Scientist: The target is aldose 1-epimerase from Sphingomonadaceae: MIQLRSGSSEATLLPHLGGSIGGFWVDGRAILRPAPQNTASPLDAACFPLVPYANRIAGGRFSFAGEDYALPRNVAGFEHPIHGLGWIMPWVVKTQENDRAILACMHSADEHWPWDWSATQTFVLEDGALQVTLEVTNHSGRAMPCGLGQHPYFVRDPGASLTFAASGVWINEDTIPSTTAPADAFGAFVQGAVPDPASLTDNCWFGWQGTAAWDGRVVLSSSDSRFLHVFAPPGEDSICLEPTSQMPNAFNQPDFAAAGGTVVEPGDSMSLGMTIRVHPA

The starting minibinder is: MSLKEDIQELIDFYDRIFRQYFEMFSSEEYTPEELEKNLESFVDSIKNFLINLEKIIEKHIEEAKKK

Modelled complex:
């Protein structure tokens, strides 16, 4: 476990557990859901990286650059391969300072992803803010389809309001995006709304403007992200506000680029930044 | 699935994790401090393997009690 400190702010990192965030506190208050003692799953962490794709690939099948691909399921309990590989891989500590760290991982082409790649996460803690930059580099001799994201679990107090602007939202059929709806289909989030505590929200907003305000003084921002995925299960003490470069199942959408599919050429890189900032009361 | 099959799936998953550690350690030079941090991380992965193994065993014990 890595400990970061800056002023009244603290963060923990779990390199062995998908390079995840273990927790983020400001003035002793948890901003992200703290990981339990002896956490053995990234699903119980505060945030995990999404690389080299975000969310599900339907049936594990897609076509890219004239080739057909079939990926096996990557995690027990999920019907589709989900969230790429970075979240279920170990990350090595490249650097560690009091208020920052760099974690890295490497993937050699295999049945789960037939490209060679490496990724870094750069964590910078300021008093009241945590910044995370995820970067992937294609080490294969051929182009790679790619999408990036972060999966933060925010502490969800009763009555907490969510504010963000987007063009619309994807409606799922069996966990896969099928049709679109107006951005206010689950509430008027552009004016601020409480996500319904009695029903599941698990949907991707497109045309996201890159900022979301949560619980009055917490602001999530990501200028690299065109999508915000909101995961708000009923009866839970957390909510996920996930900045992503792609919609779910982007590699199977008719318009690959509009879905946020990115082509990473050999030797090239792609990045996604996320900032969680806590304003004074 | 049988106990043996569940354990084999867990072994296969952690074989990938441990091989990735070996590949990363083999491909780079580390200072003593960097090596210590990464060895601590590797030990944490071993603990996670054992925690998940315990969960599989508990699941099968509970199912056996229903008989």

Colleague: Nothing here is measured; all structures and effects on binding are a model's predictions.

Scientist: The first mutant is Q20M+Y21F+D44A. What do those binder residues touch?

Colleague: On helix 1, Q20 rests on target M89 and P90, and Y21 on P90. On helix 2, D44 meets target H16. The mutant is far inferior by the score, so the starting design remains our template. It cannot be placed reliably on the target, leaving no contacts to show which edit is responsible.

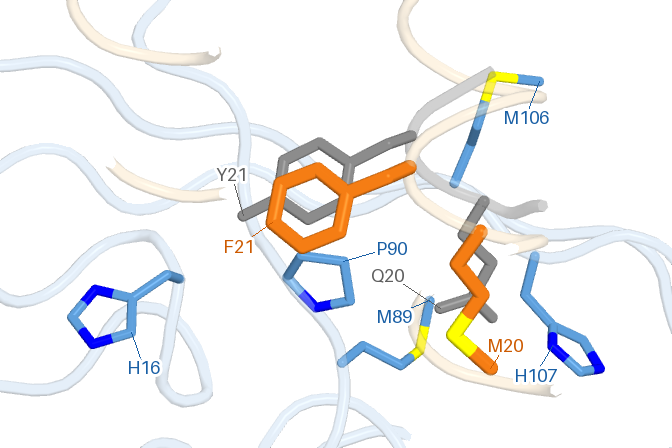
Q20M and Y21F near target H16, M89 and P90, with old side chains gray, new ones orange and target residues blue. Only one of the repeated predictions is pictured each time, with dashes for its possible hydrogen bonds; the discussion ignores those that don't recur across predictions.

Scientist: What about F13H+E34L+K37Q?

Colleague: F13 lies against target I88, while on helix 2, E34 grazes target K94 and K37 leans on V93. By the score this mutant is far superior, and it becomes the template. H13 keeps the I88 contact and hydrogen-bonds to its backbone, while L34 and Q37 both meet V93. Binder Q20 and N52 gain hydrogen bonds to the backbones of target P90 and A40. Leucine plausibly suits the nonpolar valine, but no single edit can take the credit.

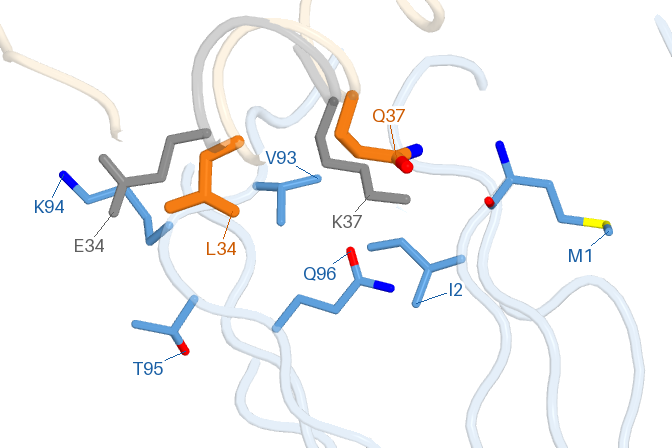
K37Q and E34L beside target V93, K94 and Q96.

Scientist: On that template, how does Q20K+F25A+E28A fare?

Colleague: Q20 has that P90 bond, F25 brushes target V92, and E28, in the binder's loop, forms a salt bridge with target K94. The result is far inferior by the score. K20 bonds to target H107 instead, A25 makes no lasting contact, and A28 hardly reaches K94. Trimming two side chains to alanine may loosen the region around the loop.

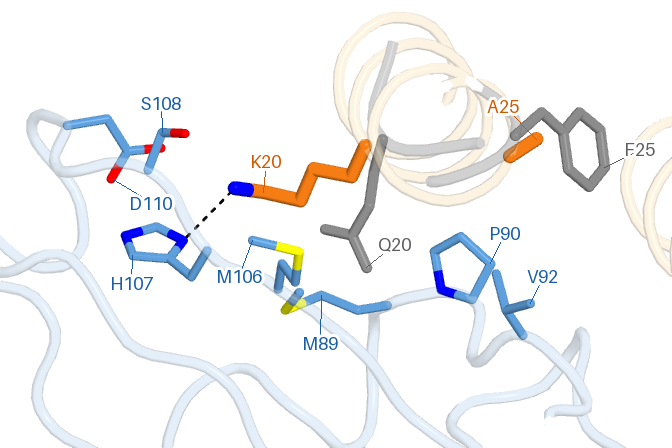
Q20K and F25A with target P90, V92 and H107.

Scientist: And H13L+Y30Q+Q37M?

Colleague: H13 bonds to target I88, loop residue Y30 skims target V92 and V93, and Q37 sits on V93. The score is about level, so the template stays. L13 only grazes I88, Q30 has no stable contact, and M37 shifts to target Q96. The histidine's hydrogen bond seems dispensable here, unless another edit compensates.

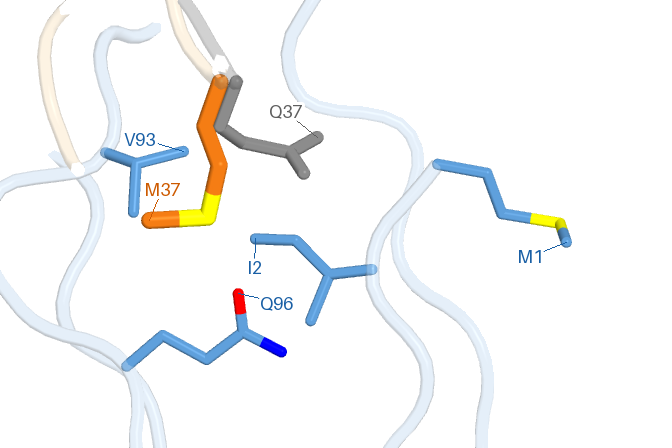
Q37M near target V93 and Q96.

Scientist: What happens with H13M+N38Y+N48F?

Colleague: Besides H13 on target I88, this replaces binder N38, which nestles against target V92 and V93 and bonds to the V93 backbone, and N48, which touches target A40. It is far inferior by the score, with no trustworthy placement. Asparagine's small amide suits an exposed strand backbone, and tyrosine may not fit there, though the other edits could matter too.

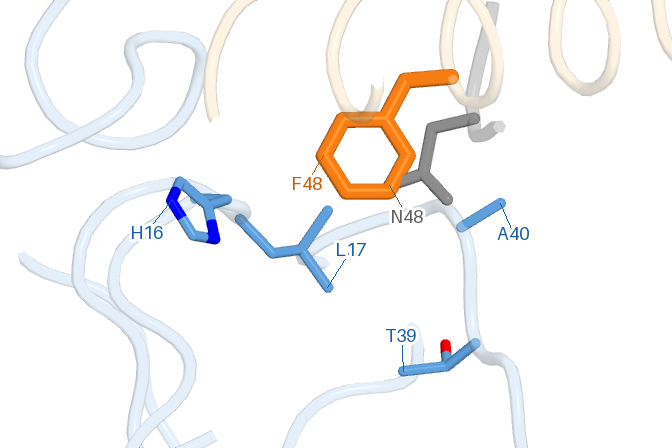
N48F near target H16, L17 and A40.

Scientist: Suppose the edits are N38V+D44Q+N48H.

Colleague: Binder N38 holds the target's V93 backbone, while D44 and N48 meet target H16 and A40. Again the mutant is far inferior by the score, and its position is uncertain. Valine is compact but its side chain cannot hydrogen-bond, so losing that bond is a possible cause shared with the tyrosine mutant. Both also change position 48, however.

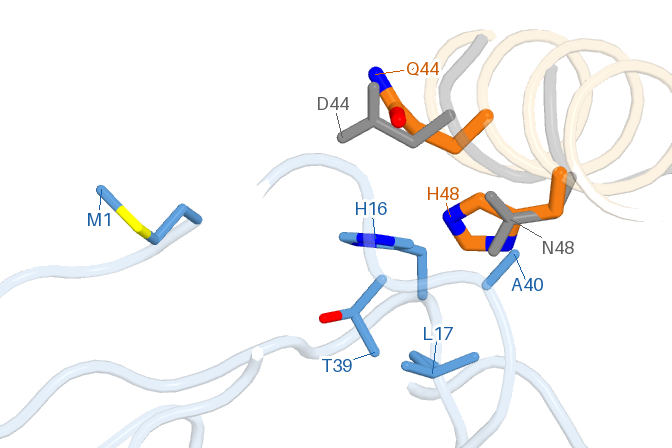
N48H and D44Q beside target H16 and A40.

Scientist: How about I17V+Q20A+S27T, all on helix 1?

Colleague: I17 and Q20 cover target M89 and P90, and S27 just reaches target M106. This one is superior by the score and becomes the template. V17 keeps both contacts, A20 touches P90 without the hydrogen bond, and T27 still only brushes M106. Binder Y21 gains target V92. Smaller side chains may let the helix settle better over the proline.

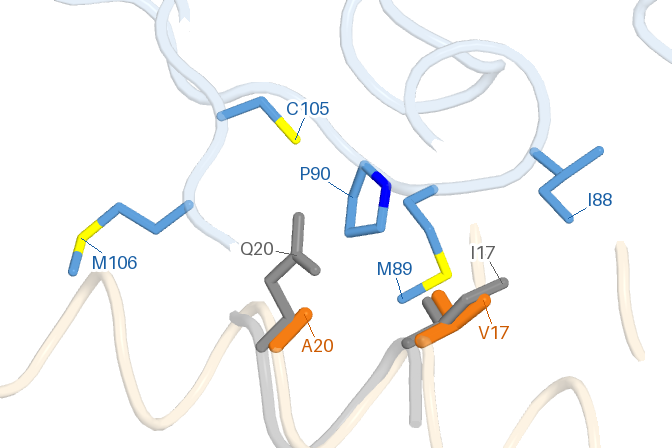
Q20A and I17V against target M89 and P90.

Scientist: What does Y14R+T27S+E28D do?

Colleague: Y14 and T27 lightly touch target A40 and M106, respectively, and E28 pairs with target K94. By the score, the mutant is far inferior. None of the new residues holds a contact, and binder H13, R16 and A20 lose packing. Aspartate keeps the charge but is one carbon shorter, perhaps too short to reach K94. Losing the tyrosine could also disturb the binder's own packing.

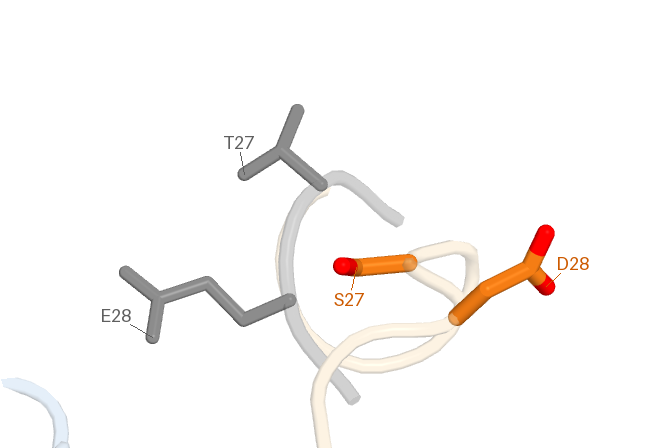
E28D and T27S, with the old binder overlaid on the new pose and no target residue near enough to draw.

Scientist: And R16T+N38V+N48Y?

Colleague: R16 rests on target H112, binder N38 bonds to target V93, and N48 meets target A40. This is far inferior by the score, and no dependable complex emerges. That fits a need for asparagine at 38, although position 48 again changes alongside it.

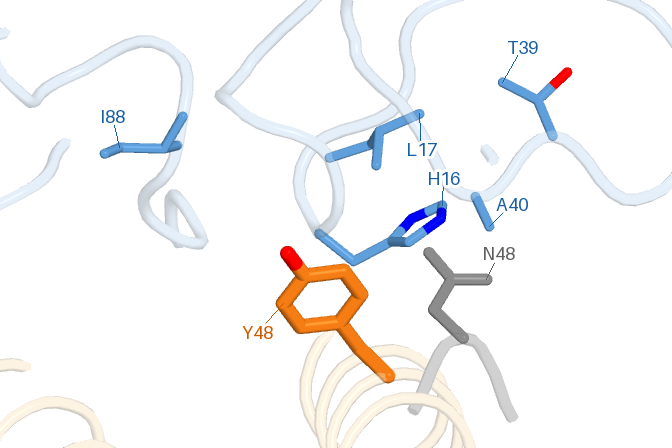
N48Y near target H16, A40 and I88.

Scientist: What comes of H13F+R16Q+N52L?

Colleague: H13 and N52 bond to the backbones of target I88 and A40, and R16 lies on target H112. The mutant proves far inferior by the score. F13 and L52 touch the same partners without those bonds, while Q16 hydrogen-bonds to H112. Giving up backbone bonds on both helices at once may cost more than nonpolar contact returns.

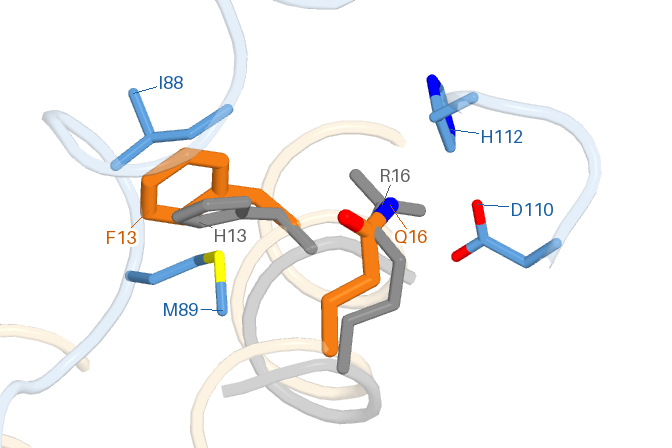
R16Q and H13F beside target I88 and H112.

Scientist: Consider E9D+R16V+I51G.

Colleague: E9 forms a salt bridge with target R73, R16 touches target H112, and I51 covers target A40. The score puts it far inferior to the template. D9 and G51 lose their contacts, and V16 moves to target M89. The shorter acid probably cannot span the gap, and glycine both removes packing and tends to destabilize helices.

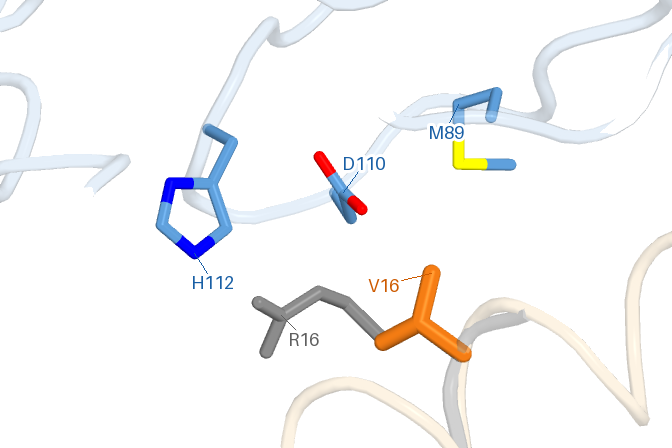
R16V near target M89, D110 and H112.

Scientist: Where does V17I+S41G+I51M land?

Colleague: V17 sits on target M89 and P90, S41 skims target P15 and H16, and I51 meets target A40. It is roughly equal by the score, and the template is kept. I17 has the same partners, G41 grazes H16, and M51 touches the target's N38 as well as A40. Positions 17 and 51 appear to tolerate modest nonpolar swaps.

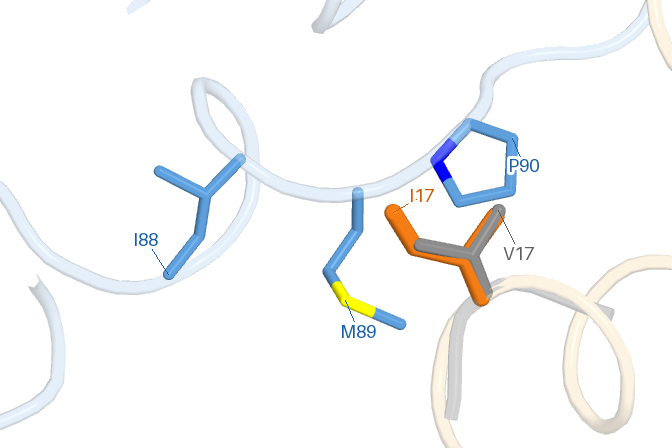
V17I with target I88, M89 and P90.

Scientist: What about E28F+Y30F+N48M?

Colleague: E28 has its salt bridge to target K94, Y30 brushes target V92 and V93, and N48 rests on target A40. The mutant is superior by the score and takes over as template. F28 spreads across target V92, K94, A104 and M106, F30 settles on V92, and M48 spans target H16 and A40. Binder T27 also closes onto M106. These target strands offer a largely nonpolar surface, including the lysine's hydrocarbon stem, so a ring may grip it better than a charge pair does. The methionine could contribute as well.

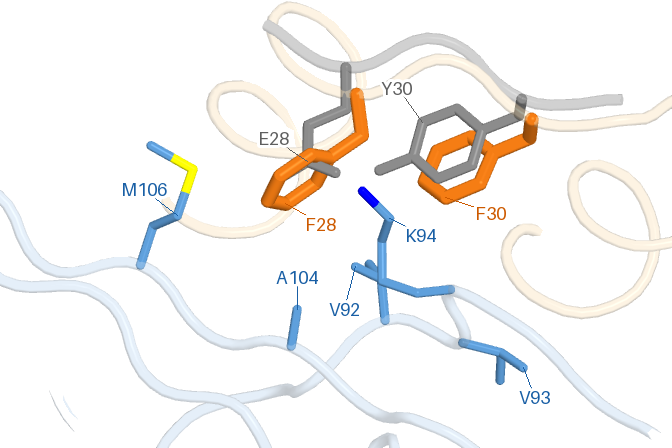
E28F and Y30F against target V92, K94, A104 and M106.

Scientist: And A20L+S41Y+M48L?

Colleague: A20 touches target P90, S41 hardly reaches target P15 and H16, and M48 lies on target H16 and A40. The score is essentially unchanged, so the template stands. L20 adds target M89 and M106, Y41 reaches target M1, P15 and V93, and L48 trades H16 for target L17. The contacts don't explain why this extra packing brings no gain.

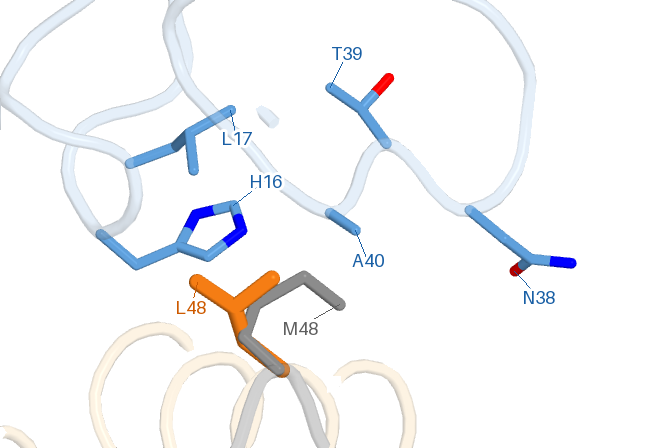
M48L near target H16, L17 and A40.

Scientist: Which design is best overall?

Colleague: The current template, far superior to the start by the score. It carries F13H+E34L+K37Q, I17V+Q20A+S27T and E28F+Y30F+N48M, giving: MSLKEDIQELIDHYDRVFRAYFEMFSTFEFTPELLEQNLESFVDSIKMFLINLEKIIEKHIEEAKKK

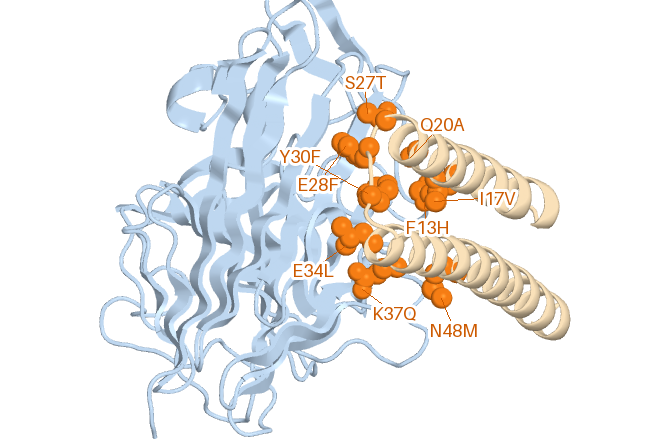
The final complex, with the target pale blue, the binder pale orange and side chains that differ from the start as orange spheres.

Scientist: So what does this target want from a binder?

Colleague: The predictions favor nonpolar cover over target M89, P90, V92, V93 and M106. The binder supplies it with valine or isoleucine at 17, alanine or leucine at 20, Y21, M24, phenylalanines at 28 and 30, and leucine at 34. Near target A40, they favor methionine or leucine at binder position 48 and isoleucine or methionine at 51.

They also favor well-placed polar groups: binder N38, N52 and the seemingly replaceable H13 bonding to the target's backbone, and E9 reaching target R73. They argue against replacing binder N38 while putting a ring at 48, shortening the side chains at 9 or 28, using glycine at 51, or dropping the bonds at 13 and 52 together. Each preference is inferred from edits made in groups, and more contact alone does not ensure stronger predicted binding.